The target is a helix-turn-helix domain-containing protein from Bacteroidales.

Target sequence: MNIINQVKITKSNSLGSDNVVENIHTDQDIEKLNKLYDNITTYLHKKKPYCDPDFTISQLSEAIDSNITYISKAIKLNKDVNFNIFINSYRIDMVKEMLNNDYQNKYTMRYIYTSSGFRHQSTFNKVFKQISGVTPSEYIKKLELDRHKGEKAALD

Starting binder sequence: ETVAELEEMIRDFKEQIEFLKEQAAETKALIAELKGKGLDSKEAQSRYNILLENLKDVREDLARLKKQLKKRKKKKKTGKGGGGKKNN

Predicted structure:
């Protein structure tokens, strides 16, 4: 099986090598980009560098021993977004997690969004709405309503 | 950011203020009830302080956005009206 595939590749080099080699090279490049993407997501989960508002794609490239072009391609291939949107999605997920766990409303909104990597409330609200489709206040209202229904009564 | 974006953000902050005011009023009433019954109110007091701090932050940012919106609208009008006053 593998020997037949090697012979096909070798025979193709002289006749249609640009098309065949390019397709095989593209498949190998996709595999490398997907492995890079897994390394990116593992690093982000483990170190949470997005909590730093100054976190950059250059810092990511240094941390995982890659380059900016490949990182951008890996993110684009897997999520169809740029680096800024990709990182902001992690920040917003952390905000939502903190809000979901803050049942007694123990933390200020400023503490929550600064802990997640946002400097300014207006930028945070804009990005939250862009990514979530709702404002932070709409999200919190829904949380409070769902908590009341779960505490008071049977479902419906 | 555009005038439309500023107007949307201002609307969203106004709605957030009204929500926070409602929550603060409910929590203040709970504190008074717990104190009247001789029950522990420390958790409700902590929540009330958090709500007031959130209110302060949103009100300050709303005020900044309103000034920013006025500035953007005046800049569009001075190109037409010719009033001659300039701000840096």
């Amino acid at each position: 099986m593998n020997i037949i595939n090697q012979v096909k590749i070798t025979k193709s080099n002289s006749l249609g090598s640009d098309n065949v080699v390019e397709n095989i090279h593209t498949d190998q490049d996709i595999e490398k980009l997907n492995k890079l993407y897994d390394n990116i997501t593992t690093y982000l989960h483990k170190k949470k560098p997005y909590c730093d508002p100054d976190f950059t794609i250059s810092q990511l490239s240094e941390a995982i021993d890659s380059n900016i072009t490949y990182i951008s391609k890996a993110i684009k291939l897997n999520k169809d977004v740029n680096f800024n949107i990709f990182i902001n999605s992690y920040r917003i997920d952390m905000v939502k997690e903190m809000l979901n766990n803050d049942y007694q409303n123990k933390y200020t909104m400023r503490y929550i969004y600064t802990s997640s990597g946002f400097r300014h409330q207006s930028t945070f609200n804009k990005v939250f709405k862009q990514i979530s489709g709702v404002t932070p206040s709409e999200y919190i209202k829904k949380l409070e309503l769902d908590r009341h229904k779960g505490e008071k009564a049977a479902l419906d | 950011e555009t005038v439309a974006e500023l107007e949307e953000m201002i609307r969203d902050f106004k709605e957030q203020i009204e929500f926070l005011k409602e929550q603060a009023a409910e929590t203040k009433a709970l504190i008074a009830e717990l104190k009247g019954k001789g029950l522990d109110s420390k958790e409700a007091q902590s929540r009330y302080n958090i709500l007031l701090e959130n209110l302060k932050d949103v009100r300050e940012d709303l005020a900044r956005l309103k000034k920013q919106l006025k500035k953007r609208k005046k800049k569009k009008k001075t190109g037409k009206g010719g009033g001659g006053k300039k701000n840096n």

Every structure and binding outcome here comes from computational prediction, and none has been measured.

What happens with F19M, in the binder's first helix? Computed binding falls sharply. F19 rests against the target's I140 and K141, and with methionine the binder can no longer be placed reliably. A flexible chain is probably a poor substitute for a broad, rigid ring on this surface. The starting design remains the parent sequence.

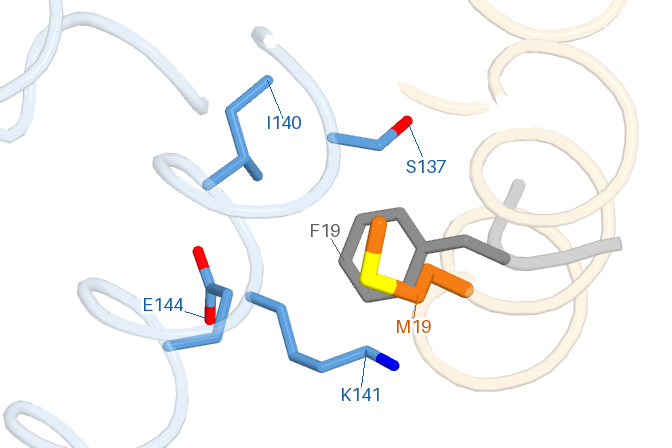
F19M near target residues I140 and K141, with the old side chain in gray, the new one in orange and the target's residues in blue. Throughout, dashed lines are the polar contacts of just the one model drawn; the discussion ignores those that don't recur across predictions.

How does the binder respond to E5W and R47L? The pair is predicted to weaken binding greatly, and is dropped. E5, in the first helix, only grazes the target's K126, while R47, in the second, lies against the target's N105. No dependable complex emerges. Leucine may lack the reach and polarity that suit an asparagine neighbor, but the bulky tryptophan could also be responsible.

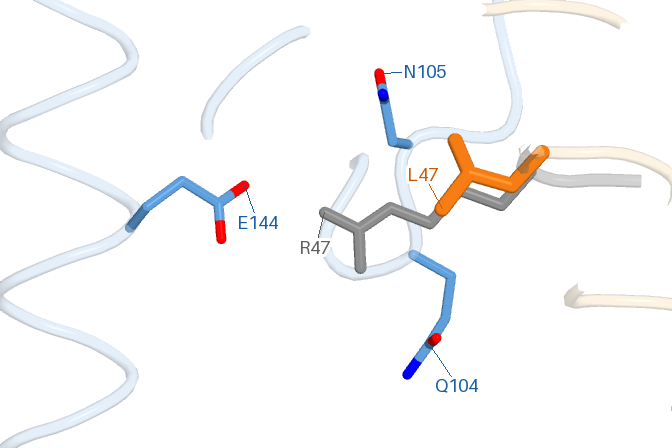
R47L overlaid on the parent's pose, near target residues Q104, N105 and E144.

What about Q45E, in the second helix? Computed binding is essentially unchanged. Neither glutamine nor glutamate keeps up a contact with the target, so the new charge has no evident partner. The binder's N54 stops leaning on the target's T108, at little apparent cost. The parent sequence stays as it is.

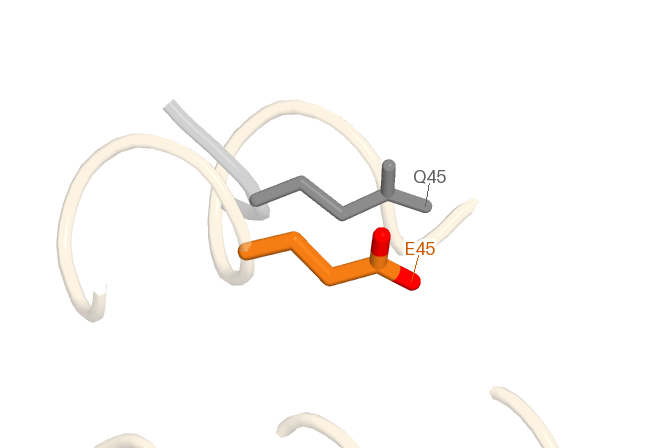
Q45E, with no target residue close enough to be drawn.

Where do D12N and E53K take the design? They are predicted to weaken binding severely, and neither is kept. In the first helix, D12 forms a salt bridge with the target's K129 and touches its T135. In the second, E53 sits against the target's T108. The variant has no trustworthy pose. Asparagine cannot supply the charge for the bridge, and lysine brings positive charge toward an already basic stretch of the target, so either could hurt.

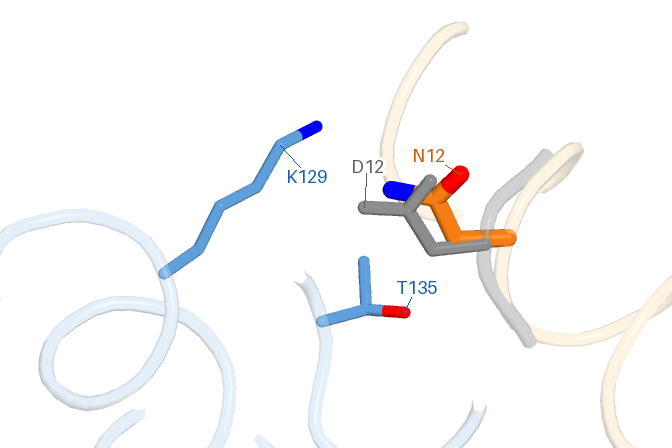
D12N overlaid on the parent's pose, near target residues K129 and T135.

How do E15M and E53Y fare? Computed binding drops steeply and the pair is discarded. E15, in the first helix, has no lasting contact to lose, whereas E53 meets the target's T108. With the new pose unresolved, one can only suspect that tyrosine is an awkward fit beside that threonine. The methionine cannot be ruled out.

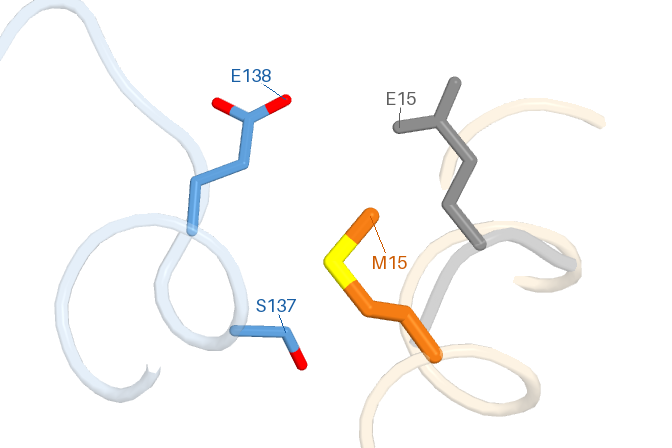
E15M near target residues S137 and E138.

What comes of E8P with R47L? The prediction is much weaker binding, with no convincing placement on the target, so the parent sequence stands. Proline removes the salt bridge from E8 to the target's K129 and tends to disrupt a helix, here the first. That offers enough of an explanation that this step says little about replacing R47 beside the target's N105.

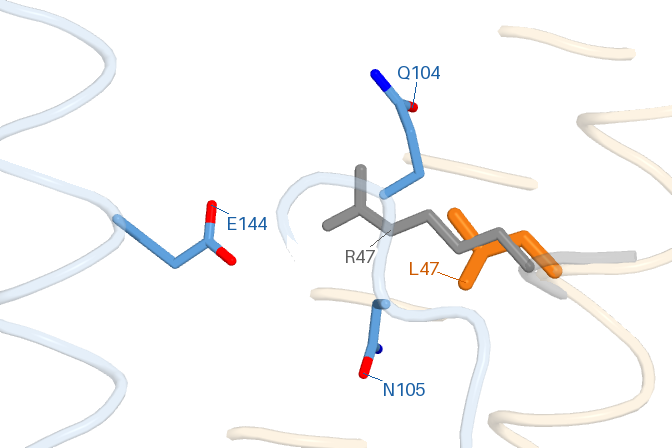
R47L overlaid on the parent's pose, near target residues Q104, N105 and E144.

What do E1W and N87P do at the binder's two ends? Together they are predicted to strengthen binding. Both original residues sit in loops without a persistent target contact. P87 stays that way, but W1 settles against the target's T123 and K126, while the binder's N54 loses its contact with the target's T108. A large ring covering threonine and the hydrocarbon stem of lysine is a plausible source of the gain, though the changes are not tested separately. Both enter the parent sequence.

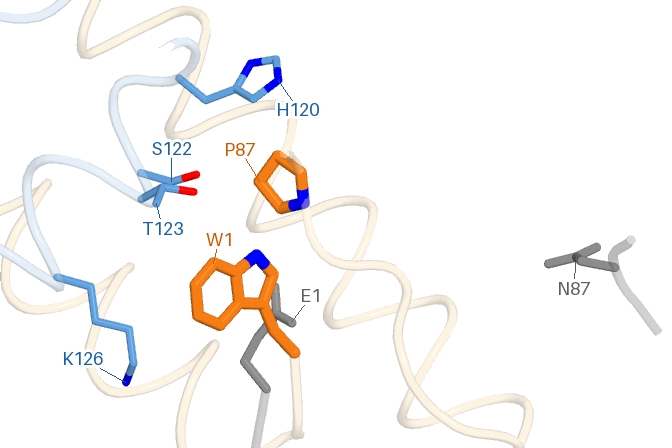
E1W and N87P, with target residues H120, S122, T123 and K126.

How does I50F play out alongside N88Q? Computed binding goes down a long way, and both are left behind. I50, in the second helix, nestles against the target's loop at K106, Y107 and T108, while N88 in the tail has no regular partner. The variant's position is uncertain. The likelier problem is that phenylalanine is too large or too flat for a site that accommodates branched isoleucine.

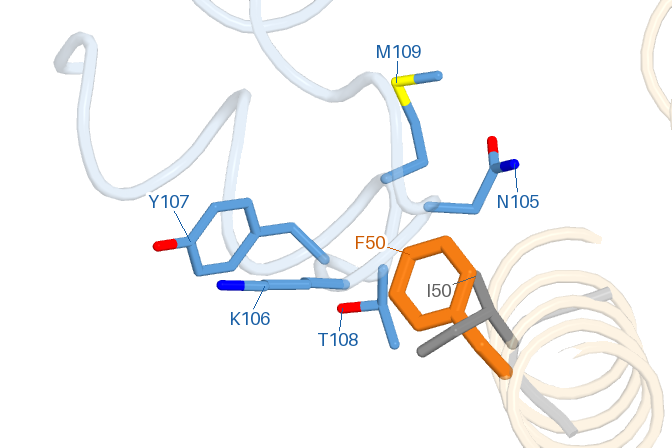
I50F overlaid on the parent's pose, near target residues K106, Y107 and T108.

What is the effect of Q16K and N54Y? A large loss of binding is predicted, so neither carries forward. In the first helix, Q16 hydrogen-bonds to the target's N125 and touches its S137. In the second, N54 hydrogen-bonds to the backbone of the target's M109. No clear pose survives. Amides both donate and accept hydrogen bonds, and a charged lysine or a bulky tyrosine probably cannot reproduce their geometry.

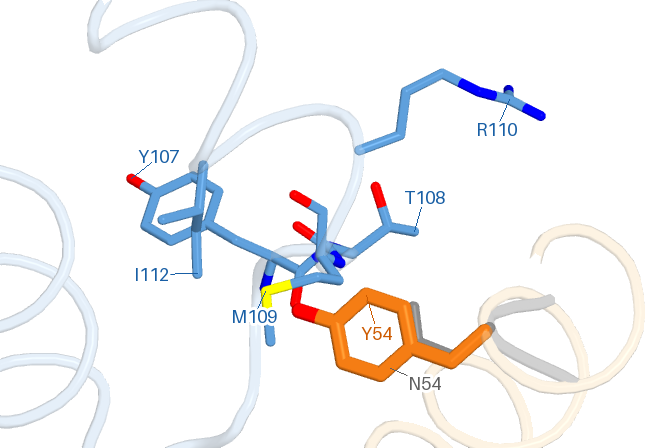
N54Y overlaid on the parent's pose, near target residues T108, M109 and R110.

And E8K combined with E53D? Computed binding plunges, leaving the parent sequence in place. Lysine puts a positive charge where E8 pairs with the target's K129, and aspartate shortens the side chain that reaches the target's T108. The complex is too uncertain to show new contacts. Charge repulsion is a natural suspect, although every variant with position 53 altered has also done badly, always with another change present.

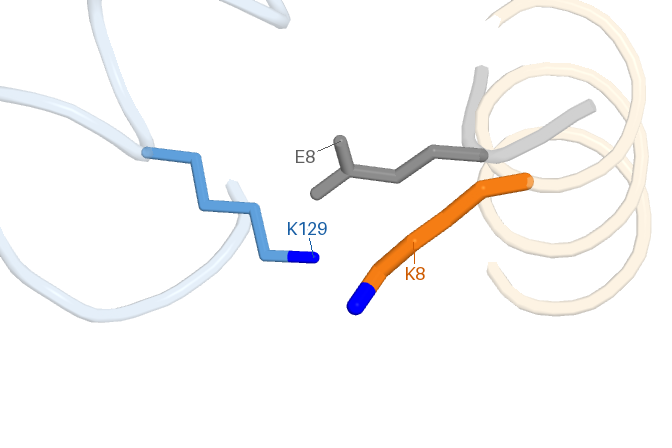
E8K overlaid on the parent's pose, near target residue K129.

What follows from D57N and N88K? They are predicted to weaken binding drastically and are set aside. D57, in the second helix, forms a salt bridge with the target's R110, while N88 makes no sustained contact. The binder now lacks a credible pose. Asparagine is nearly the same shape as aspartate, which suggests that the charge matters, though the tail change may contribute.

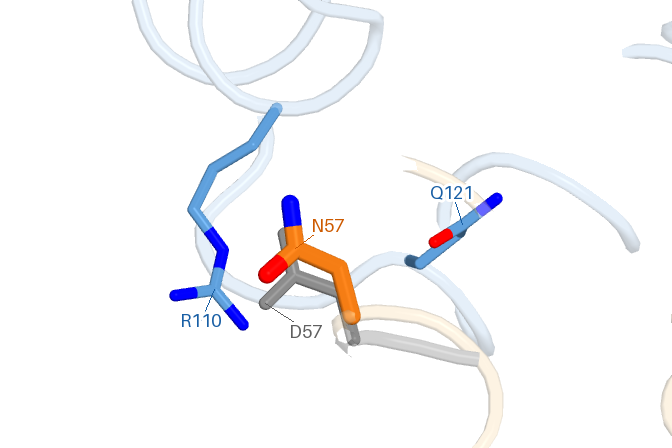
D57N near target residues R110 and Q121.

How do W1T and R47V turn out? Computed binding is far lower, and the parent sequence is retained. W1 covers the target's T123 and K126, and R47 at this stage both touches the target's N105 and forms a salt bridge with its E144. The variant cannot be positioned with confidence. Both replacements are much smaller, and valine is uncharged, so lost reach at either site could explain the result.

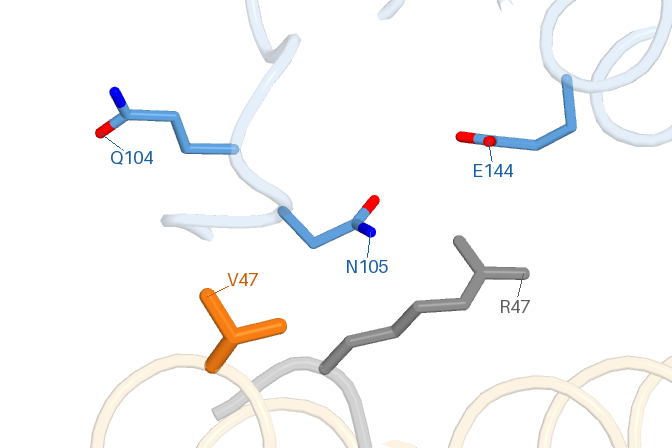
R47V near target residues Q104, N105 and E144.

What happens with F13D and K77A? Computed binding goes up. F13, in the first helix, lies against the target's Q121, S122 and N125, and D13 instead hydrogen-bonds to N125. Position 77, in the second helix, has no stable contact before or after. A small polar residue may suit this polar patch better than a ring, though K77A could share the credit.

The neighbors adjust too. The binder's M9 gains contact with the target's K126, and D12 with the side of its K129. The binder's Q16 trades its hydrogen bond to the target's N125 for one to the S137 backbone, while D61 loses its hydrogen bond to the target's Q121. Both changes join the parent sequence.

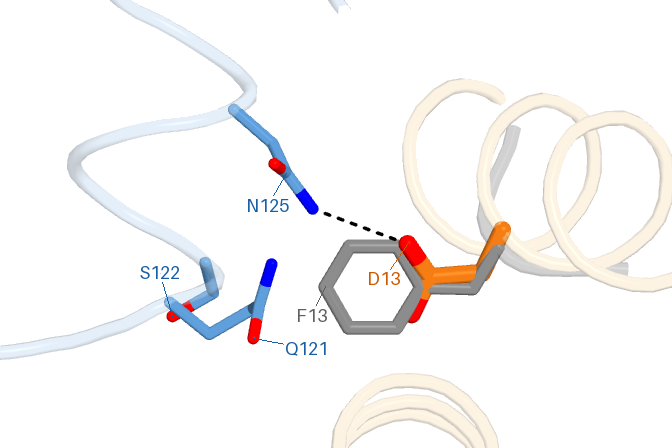
F13D near target residues Q121, S122 and N125.

What about D57E and D61E, both in the second helix? This pair is predicted to weaken binding and is not adopted. E57 keeps the salt bridge with the target's R110 and also lies against it. E61 still touches the target's Q121 and S122, but lacks the hydrogen bond D61 makes to the S122 backbone. The binder's D13 also loses its bond to the target's N125. Since the charges are preserved, the extra length probably upsets this local network.

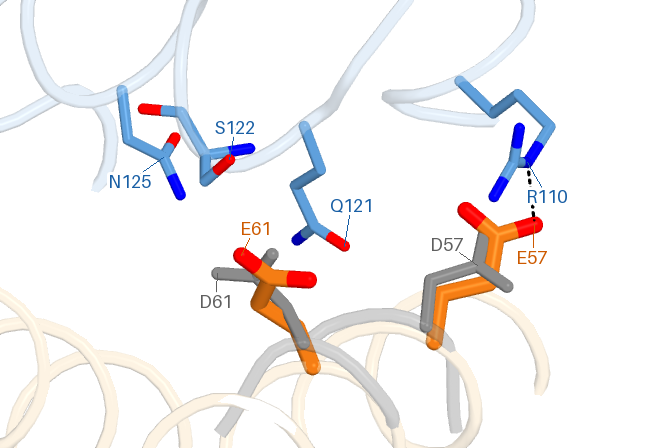
D57E and D61E near target residues R110, Q121, S122 and N125.

How does the design take D61P and L65R? Predicted binding collapses, no reliable pose is found, and the parent sequence holds. Proline cannot replace the hydrogen bond from D61 to the target's S122 backbone, and it may kink the second helix. L65, further along that helix, merely brushes the same serine, so arginine there could add crowding or unwelcome charge.

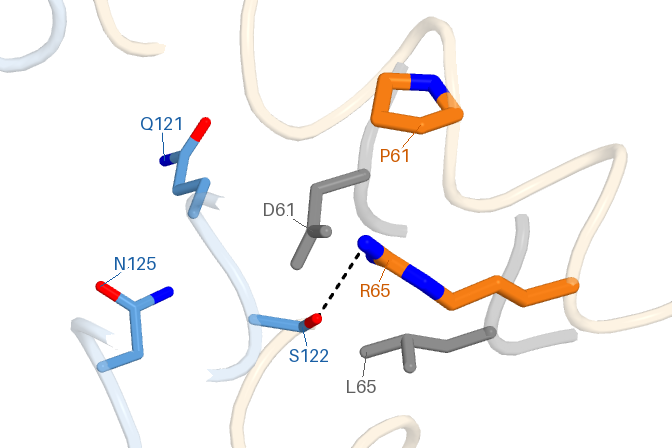
D61P and L65R near target residues Q121, S122 and N125.

What does Q23K do in the first helix? It is predicted to strengthen binding. Q23 makes only faint contact with the target's E144, whereas K23 forms a salt bridge with it. The binder's E8 also gains a salt bridge with the target's K126. This change comes alone, so the gain belongs to it, most likely because lysine offers both reach and a complementary charge. K23 goes into the parent sequence.

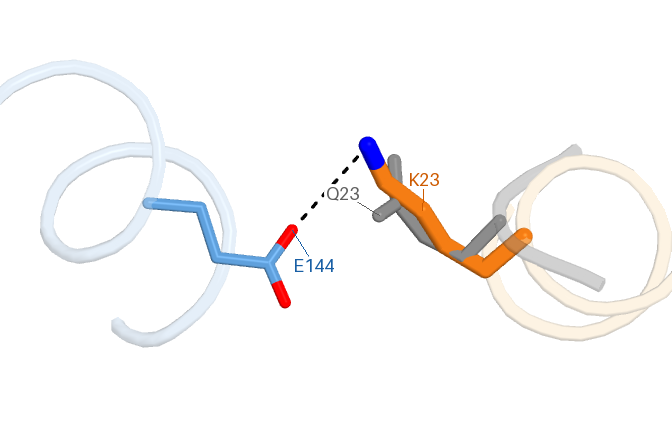
Q23K near target residue E144.

Where do D12E and E15Q lead? Computed binding goes down, and the pair is dropped. E12 retains the salt bridge with the target's K129 and the contact with its T135, and Q15 removes a like-charge encounter between E15 and the target's E138. However, the binder's M9 slips off the target's K126, and Q16 loses both its contact with the target's T135 and its hydrogen bond to the S137 backbone. The longer acid may nudge the helix, although the effects of the changes cannot be separated.

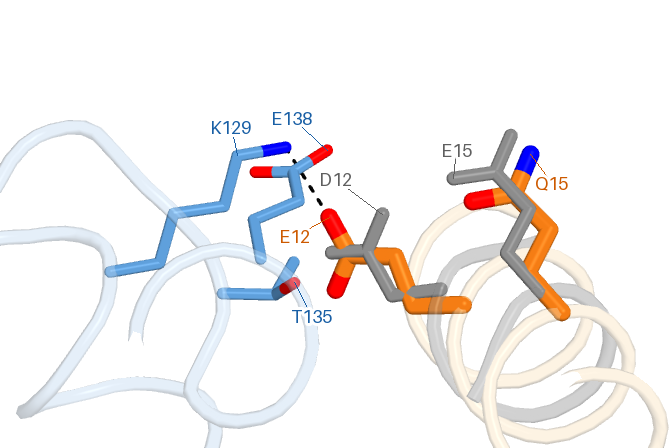
D12E and E15Q near target residues K129, T135 and E138.

What results from F19Y and E43D? Computed binding stays about level. Like F19, Y19 rests against the target's S137 and K141, but it trades contact with the target's I140 for a hydrogen bond to E144. In the second helix, E43 just skims the target's Q104, and D43 has no consistent contact. Set beside F19M, this suggests that a ring matters at position 19, with a hydroxyl tolerated. The parent sequence is unchanged.

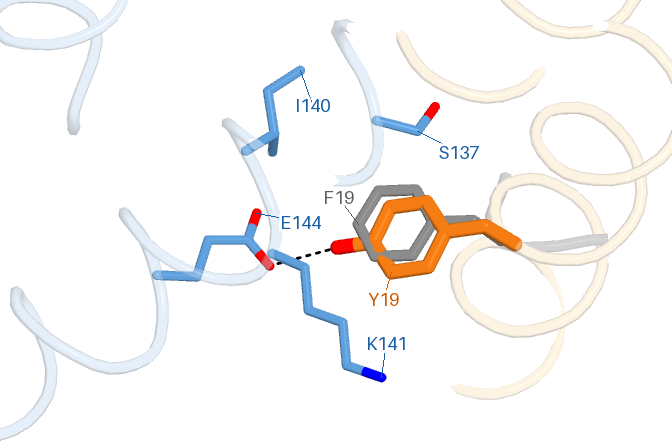
F19Y near target residues S137, I140, K141 and E144.

The best design overall carries E1W, F13D, Q23K, K77A and N87P. It has a confidently modelled interface and is predicted to bind far more strongly than the starting design.

Final binder sequence: WTVAELEEMIRDDKEQIEFLKEKAAETKALIAELKGKGLDSKEAQSRYNILLENLKDVREDLARLKKQLKKRKKKKATGKGGGGKKPN

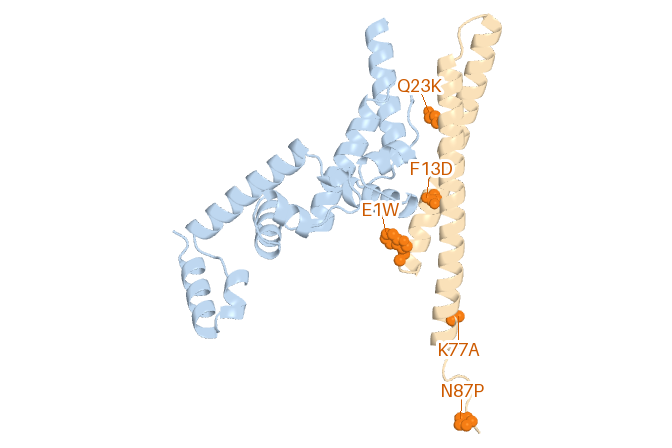
The whole final complex, with the target in pale blue, the binder in pale orange and side chains that differ from the start as orange spheres.

For this target, the predictions favor matched charges: acids at binder positions 8 and 12 facing the target's K126 and K129, aspartate at 57 facing its R110, and lysine at 23 facing its E144. They favor compact polar side chains for hydrogen bonding, with the binder's D13, Q16, N54 and D61 meeting the target's N125, S137, M109 backbone and S122 backbone, respectively.

Nonpolar contact in the favored design comes from an aromatic ring at binder position 19 by the target's I140 and K141, isoleucine at 50 against its K106 to T108 loop, and W1 and M9 by its K126. The binder's R47 and E53, beside the target's N105 and T108, also seem worth keeping.

The predictions argue against neutralizing or reversing the paired acids, lengthening the interface aspartates, adding bulk at binder positions 50, 53 or 54, and putting proline in the contacting helices. Those cautions rest on paired changes, so they are less certain than the evidence for lysine at 23 and against methionine at 19.